Nanobody mutations at a helix and loop surface of a bacterial isomerase

The nanobody covers a patch of helices and adjoining loops on bacterial 1-(5-phosphoribosyl)-5-[(5-phosphoribosylamino)methylideneamino] imidazole-4-carboxamide isomerase, an enzyme of histidine biosynthesis. The patch draws on both ends of the chain and mixes hydrophobic side chains with several glutamates.

Target sequence: MLILPAIDLIDGRTVRLSQGDYDRKTDYGLDPVEVARGFEAEGAEWLHVVDLDGAKAGSPQNLAVLRAIAQATDLRIEFGGGLRDTAAIEAALNAGAARVVLGSRLAQDLEFAEEVFSRYGERVVAGIDTRNGLVAVHGWLDTGEMRGTELARRLQALGCRRVITTDIAKDGSLEGPDLQGLIDMADAVSIPVIASGGVSNLADLKALKALPAPGVEGVITGKALYEGRFTLAEALAV

Starting nanobody: QVQLVESGGGLVQVGGSLRLSCVVSGSSFVIAIIGWYRQAPGKRREMVADIAMEGFTDYAGSVKGRFTISRDNAKKTSYLQMNNVKPEDTGVYYCRLRRAGDYWGQGTQVTVSS

Backbone model:
């Protein structure tokens, strides 16, 4: 099972995962390049990078940081946040991302989804955020609610090659992953599924590895690493 | 090659204060879990405090409220601020770096005089 350590970016710095005061001289967040080098030294092969400024703005805001990480390490980087058109996708790939993560635009515009899957293939990953199994985005073509598994089936039919599924209620929590939701997603599609949200300890990683869901290829971990619930080396050894 | 060098130990009076330092070289410091452990004569080495990447801390119950662990990523240094020390705080204090391996310093002696 692949372990993808996460770096979330605000103002060009790694975001603190819990509420805390910033020391203006020492604590605007961690240096993302030093964090990436540390993860590489621990044996990471992939890095999950989220441009939170980009997600808020609707366009990438931290491409300079992405480029710096790509220049400083040999990590394969998946990058997301604010990638809403092919110009933004190209900018992230040119900055050094091995693949990009697209979110709500794929659910909102299936013609766009088909175009990017056809053009970029494996270099585009669909990010599907759910709450209680329902897709957590606006602007659906249908007027009803859609299950994350149904969106994944539709995107696969349009050429999607990989899905990251996030339970929003568990994202940034230490309450454990949604194991049944991951089984359901892996059953719904034949493309690789990457788990996101809720990992709190090594037992959760062992449970994910033991799932009767071979389509779950990996897991993104952030808060648990940053809070010291385990080291990356310990996670990789599971 | 990873090296941990503790300093700042010595003699301190009961109720006094002492600050220990651990300088780390040869390793990425920012992603490591840094700990302080202590060993009194004839006793097992015990955890005193841990600090994670974003400054999340954990303390042994016997030192909580009296000791403060901190880290300076730019200097690759961890500090243990010991306040209101007690005779039972006497021992050799070890810095621990936990990452791809488990690394220990050689220790620094703290002696609390009554």
């Amino acid at each position: 099972m692949l372990i993808l350590p996460a770096i979330d970016l605000i103002d060009g710095r790694t975001v603190r995962l819990s509420q805390g005061d910033y020391d203006r001289k020492t604590d605007y967040g961690l240096d993302p390049v030093e964090v990436a080098r540390g993860f590489e030294a621990e044996g990471a092969e992939w890095l999950h990078v989220v441009d939170l400024d980009g997600a808020k703005a609707g366009s990438p805001q931290n491409l300079a940081v992405l480029r710096a990480i790509a220049q400083a390490t040999d990590l394969r980087i998946e990058f997301g946040g604010g990638l809403r058109d092919t110009a933004a996708i190209e900018a992230a790939l040119n900055a050094g991302a091995a693949r990009v993560v697209l979110g709500s635009r794929l659910a909102q515009d299936l013609e766009f989804a088909e175009e990017v899957f056809s053009r970029y293939g494996e270099r585009v990953v669909a990010g599907i955020d759910t709450r209680n199994g329902l897709v957590a985005v606006h602007g659906w073509l249908d007027t009803g609610e859609m299950r994350g598994t149904e969106l994944a089936r539709r995107l696969q039919a349009l050429g999607c090659r990989r899905v990251i599924t996030t339970d929003i209620a568990k994202d940034g929590s230490l309450e454990g992953p949604d194991l049944q939701g991951l089984i359901d997603m892996a059953d719904a599609v034949s493309i690789p599924v990457i788990a996101s949200g809720g990992v709190s300890n090594l037992a959760d990683l062992k449970a994910l590895k033991a799932l009767p869901a071979p389509g779950v290829e990996g897991v993104i971990t952030g808060k648990a690493l940053y809070e010291g619930r385990f080291t990356l080396a310990e996670a990789l050894a599971v | 090659q990873v090296q941990l060098v503790e300093s700042g130990g010595g003699l301190v009076q009961v109720g006094g204060s002492l600050r220990l330092s651990c300088v780390v070289s040869g390793s990425s410091f920012v992603i490591a879990i840094i700990g302080w452990y202590r060993q009194a004569p004839g006793k097992r080495r015990e955890m005193v405090a841990d600090i994670a990447m974003e400054g999340f801390t954990d303390y042994a119950g016997s030192v909580k409220g009296r000791f403060t662990i901190s880290r300076d990523n730019a200097k690759k240094t961890s500090y243990l601020q010991m306040n209101n020390v007690k005779p039972e705080d006497t021992g050799v204090y070890y810095c621990r770096l936990r990452r791809a391996g488990d690394y220990w310093g050689q220790g620094t002696q703290v002696t609390v005089s009554s």

Numbering is sequential along each chain and follows no antibody scheme. Target residues are labelled as such, and all others belong to the binder. Initially, CDR1 lies against the helix bearing target V35, G38 and F39, CDR2 meets target Y226 and E227, and CDR3 pairs with target E42 and E234.

All structures and effects on binding are computed from a model's assessment of the interface, and none is measured. Each trial mutates the template, meaning the best design so far, and is compared with it.

Trial 1. M53T in CDR2 and R99K in CDR3 are together predicted to be severely damaging. In the template, M53 rests against target L30, V35, F39 and Y226, and R99 forms a salt bridge with target E42. The variant cannot be placed reliably. Threonine may be too short for that hydrophobic patch, but the two effects are not separated.

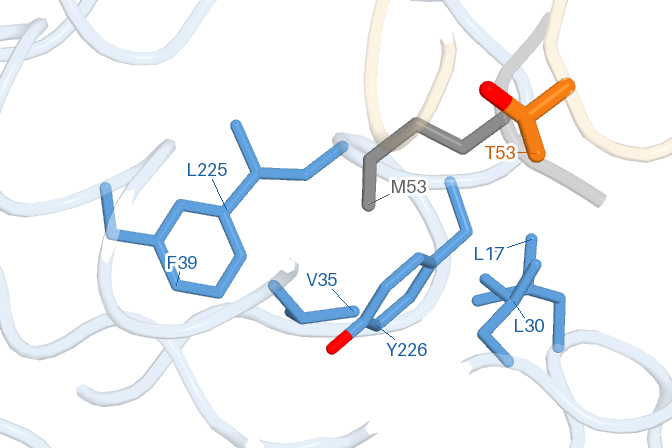
M53T near target L30, V35, F39 and Y226, with the old side chain gray, the new one orange and target residues blue. Here and below, any dashes link polar atoms that lie close in one sampled model; the description keeps to bonds found in a majority of the models.

Trial 2. With S28Y in CDR1 and E54N in CDR2, predicted affinity increases, and both enter the template. S28 only grazes target G38, whereas tyrosine lies along target R37, G38 and A41. N54 keeps the backbone hydrogen bond to target Y226 and adds contacts with target Y28 and E227. Broader helix coverage or the removal of a negative charge near target E227 may outweigh the losses: V30 and M53 leave target L30, and M53 loses its backbone hydrogen bond to target Y226.

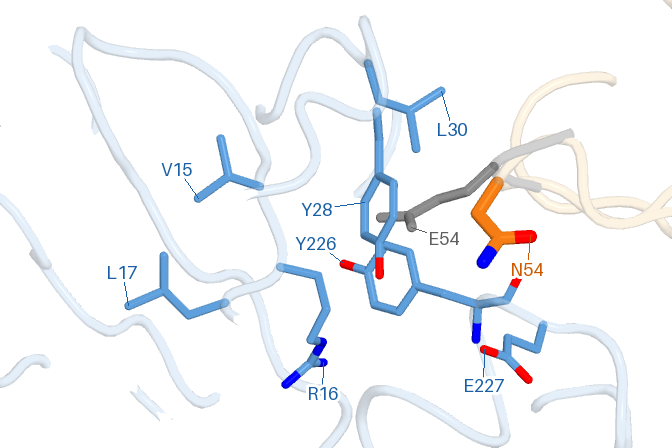
E54N among target R16, Y28, Y226 and E227.

Trial 3. R99S is predicted to be advantageous and is carried forward. The salt bridge to target E42 disappears, as does the hydrogen bond from the A100 backbone to that residue, and serine makes only glancing contact with target E42, T231 and A233. These contacts do not explain the gain.

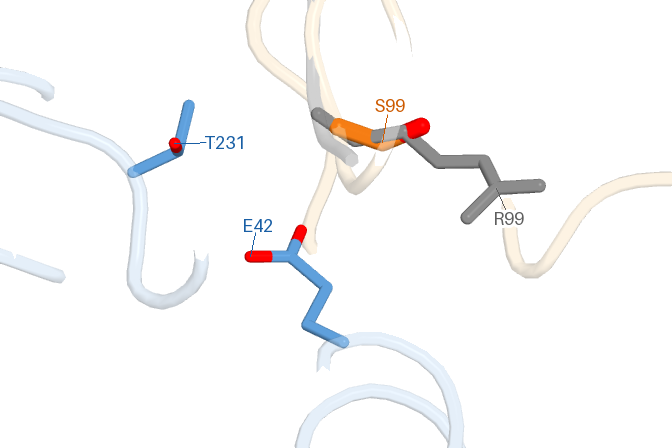
R99S beside target E42 and T231.

Trial 4. I31L and I33D, both in CDR1, decrease predicted affinity sharply. I31 sits against target V35, G38, F39 and E42 in the template, and I33 against target G228 and T231. No dependable binding geometry emerges for the variant. The cost of removing water from aspartate at a packing position is a plausible contributor.

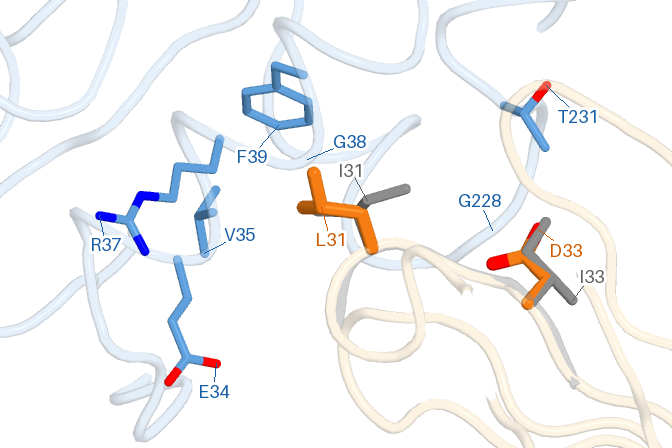
I31L and I33D, laid onto the template's pose, near target V35, F39, G228 and T231.

Trial 5. Combining I33Y with M53V is predicted to be highly damaging. The template's I33 meets target G228 and T231, and its M53 meets target V35 and Y226, but the new contacts are uncertain. Tyrosine may crowd the first site, and valine may fall short of the second.

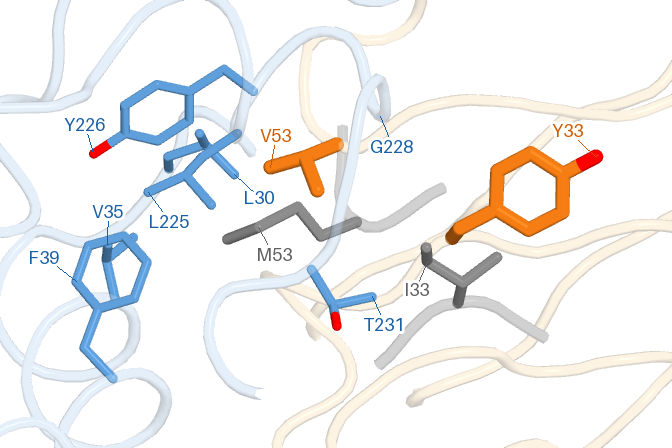
M53V and I33Y with target V35, Y226, G228 and T231.

Trial 6. For I33N with the CDR2 mutation A52E, predicted affinity decreases greatly. A52 normally contacts target E227, so glutamate could bring like charges together, while asparagine puts a polar amide where isoleucine packs. Both explanations are tentative because the complex is not modelled with confidence.

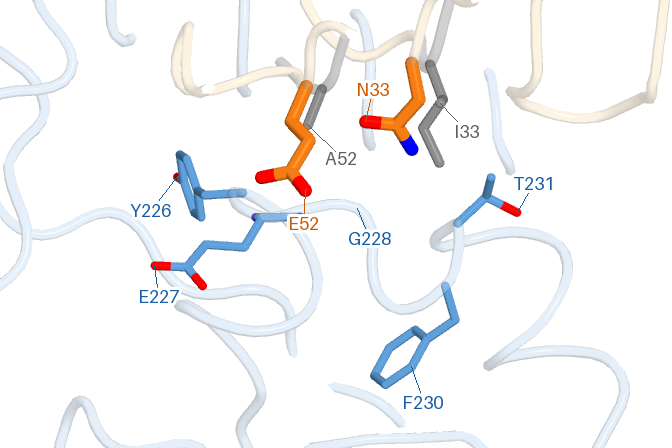
A52E and I33N near target E227, G228 and T231.

Trial 7. I33E and M53I are predicted to be strongly damaging. The nanobody's position is unresolved. Glutamate introduces charge where I33 meets target G228 and T231, and branched isoleucine may lack methionine's flexible reach toward target V35 and Y226.

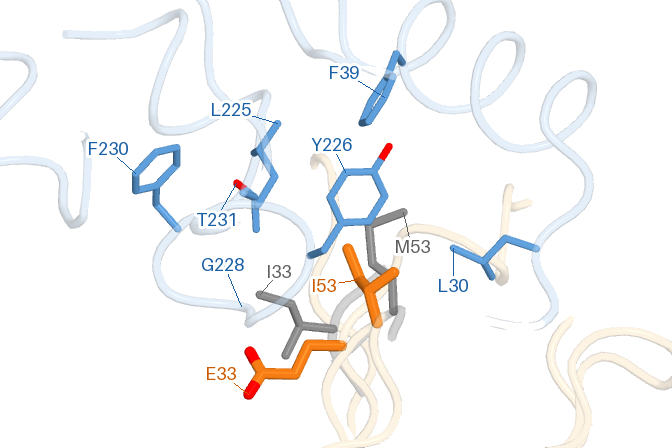
M53I and I33E with target F39, Y226, G228 and T231.

Trial 8. F56Y in CDR2 is predicted to be tolerated, with essentially no change, and the template keeps F56. Tyrosine turns a marginal contact with target E227 into fuller packing, which apparently adds little.

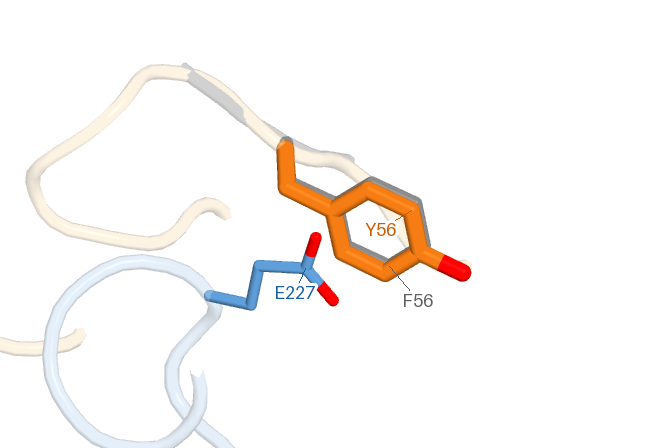
F56Y beside target E227.

Trial 9. Under the CDR1 pair V30I and I31L, predicted affinity decreases. Position 30 keeps target E34 but exchanges target V35 for target L30. L31 touches the same helix residues as I31, so any penalty there may reflect side-chain shape. The contacts alone give no clear cause.

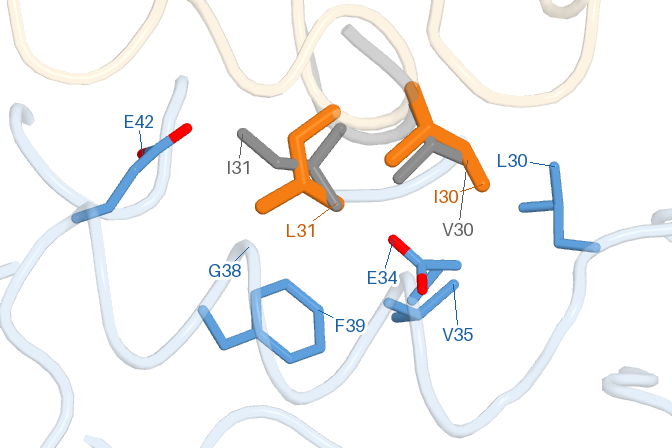
I31L and V30I against target L30, E34, V35, F39 and E42.

Trial 10. V30I with A52V is predicted to be damaging. I30 adds target L30 to its partners, and V52 reaches target G228 as well as target E227. M53 also regains target L30, and the A100 backbone again bonds to target E42. These added contacts leave the decline unexplained.

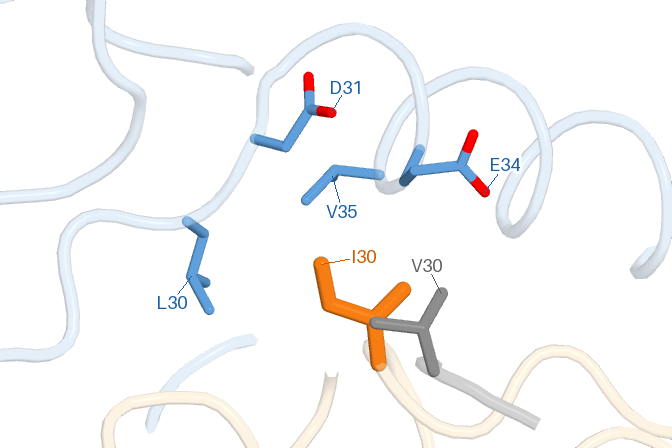
V30I near target L30, D31, E34 and V35.

Trial 11. Y28W and A52I bring a large decrease in predicted affinity. Both enlarge residues already in contact, Y28 with target R37, G38 and A41, and A52 with target E227. Crowding is possible, although there is no trustworthy model of the variant complex to confirm it.

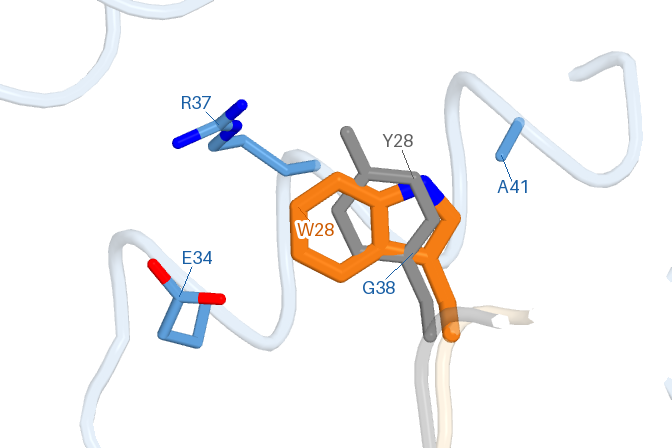
Y28W beside target R37, G38 and A41.

Trial 12. In CDR3, R98L and S99H are predicted to be very damaging. Leucine cannot reproduce the salt bridge from R98 to target E234, and histidine adds bulk where serine hardly meets the target. Either could matter, and the variant's placement is uncertain.

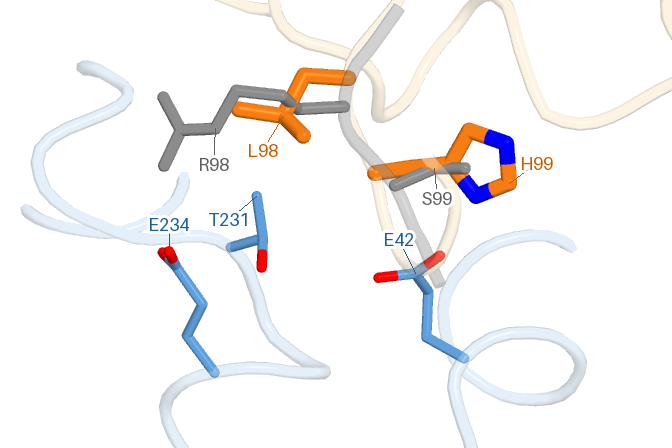
S99H and R98L near target E42, T231 and E234.

Trial 13. With Y28Q and I33Q, predicted affinity decreases steeply. Q28 contacts target A41 and E42 but gives up target R37 and G38, while Q33 loses target T231 and only brushes target G228. New contacts elsewhere, including a hydrogen bond from S99 to target E42, apparently cannot replace the lost aromatic and aliphatic packing.

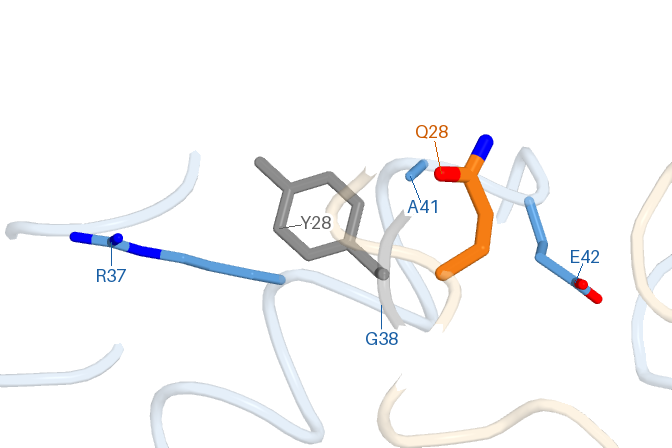
Y28Q with target R37, G38, A41 and E42.

Trial 14. I31T and N54F are predicted to be strongly advantageous, and both join the template. T31 preserves packing against target V35, G38 and F39 and forms a hydrogen bond to target E42. F54 gives up the backbone bond to target Y226 and the contact with target E227, but spreads across target T14, V15, R16, L30 and Y226. The ring probably buries more nonpolar surface, while threonine supplies a polar partner with isoleucine-like branching. Neither contribution is isolated.

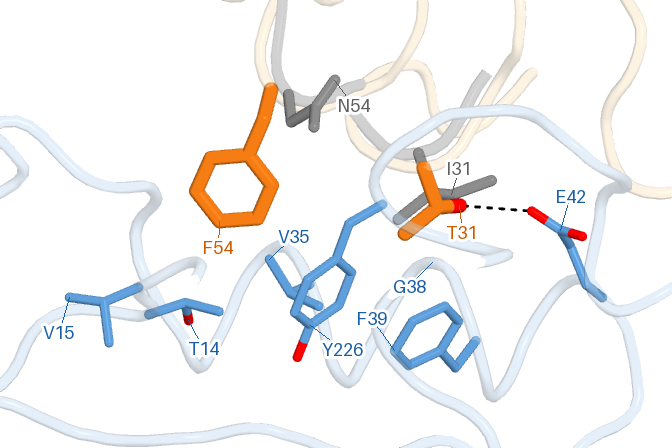
N54F and I31T among target T14, V15, V35, F39, E42 and Y226.

Trial 15. I33L alone decreases predicted affinity. In the current template, I33 contacts target G228, F230 and T231, of which leucine retains only the first, although F56 gains target R16. Since the two side chains are isomers, the position appears sensitive to shape.

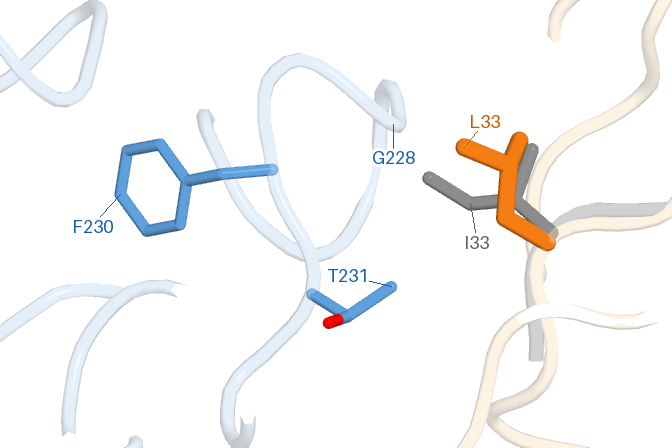
I33L beside target G228, F230 and T231.

Trial 16. A52E with S99M is predicted to be severely damaging. E52 forms a salt bridge with target R16 but remains against target E227, and M99 settles onto target G38 and E42. Meanwhile, M53 loses target V35 and F56 loses target E227. Charge repulsion, disturbed CDR2 packing or renewed bulk at position 99 may outweigh the new ion pair.

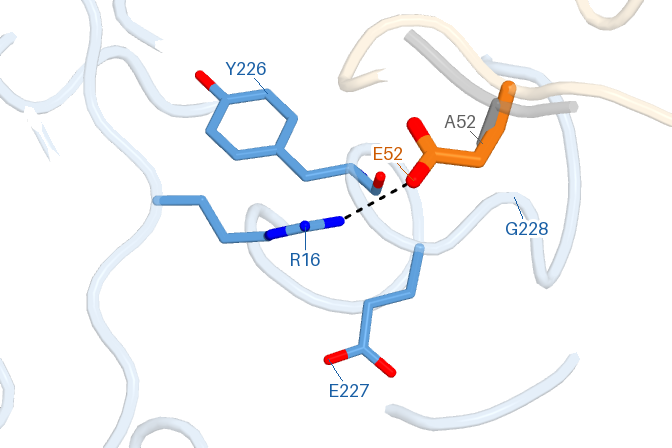
A52E near target R16, Y226, E227 and G228.

The best design is the template from trial 14, which carries S28Y, I31T, E54F and R99S relative to the start. Its predicted affinity is far higher than the starting nanobody's, and its interface is modelled with confidence.

Final nanobody: QVQLVESGGGLVQVGGSLRLSCVVSGSYFVTAIIGWYRQAPGKRREMVADIAMFGFTDYAGSVKGRFTISRDNAKKTSYLQMNNVKPEDTGVYYCRLRSAGDYWGQGTQVTVSS

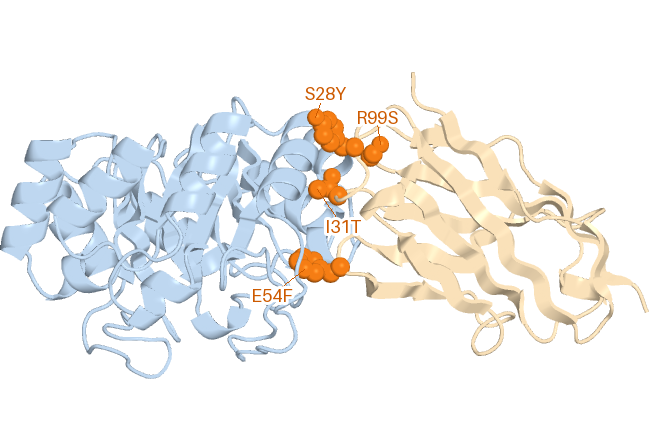
The final complex, with the target pale blue, the binder pale orange and side chains that differ from the start as orange spheres.

Against this target, the predictions favor close nonpolar packing supported by a few polar links. In CDR1, they favor tyrosine at 28 along target R37, G38 and A41, threonine at 31 bonded to target E42, and isoleucine at 33 against target G228, F230 and T231. In CDR2, they favor a small residue at 52 beside target E227, flexible methionine at 53 in the hydrophobic patch, and phenylalanine at 54 reaching target T14 to R16, while 56 accepts phenylalanine or tyrosine. In CDR3, they favor arginine at 98 paired with target E234 and a small serine at 99.

The predictions disfavor polar, charged or differently shaped residues at 33, larger ones at 52 or 99, and shorter branched ones at 53. Variants containing V30I or I31L also fare poorly. Only R99S, F56Y and I33L are tested alone, so the other preferences are inferred from pairs. Extra contacts, even salt bridges, do not by themselves increase predicted affinity.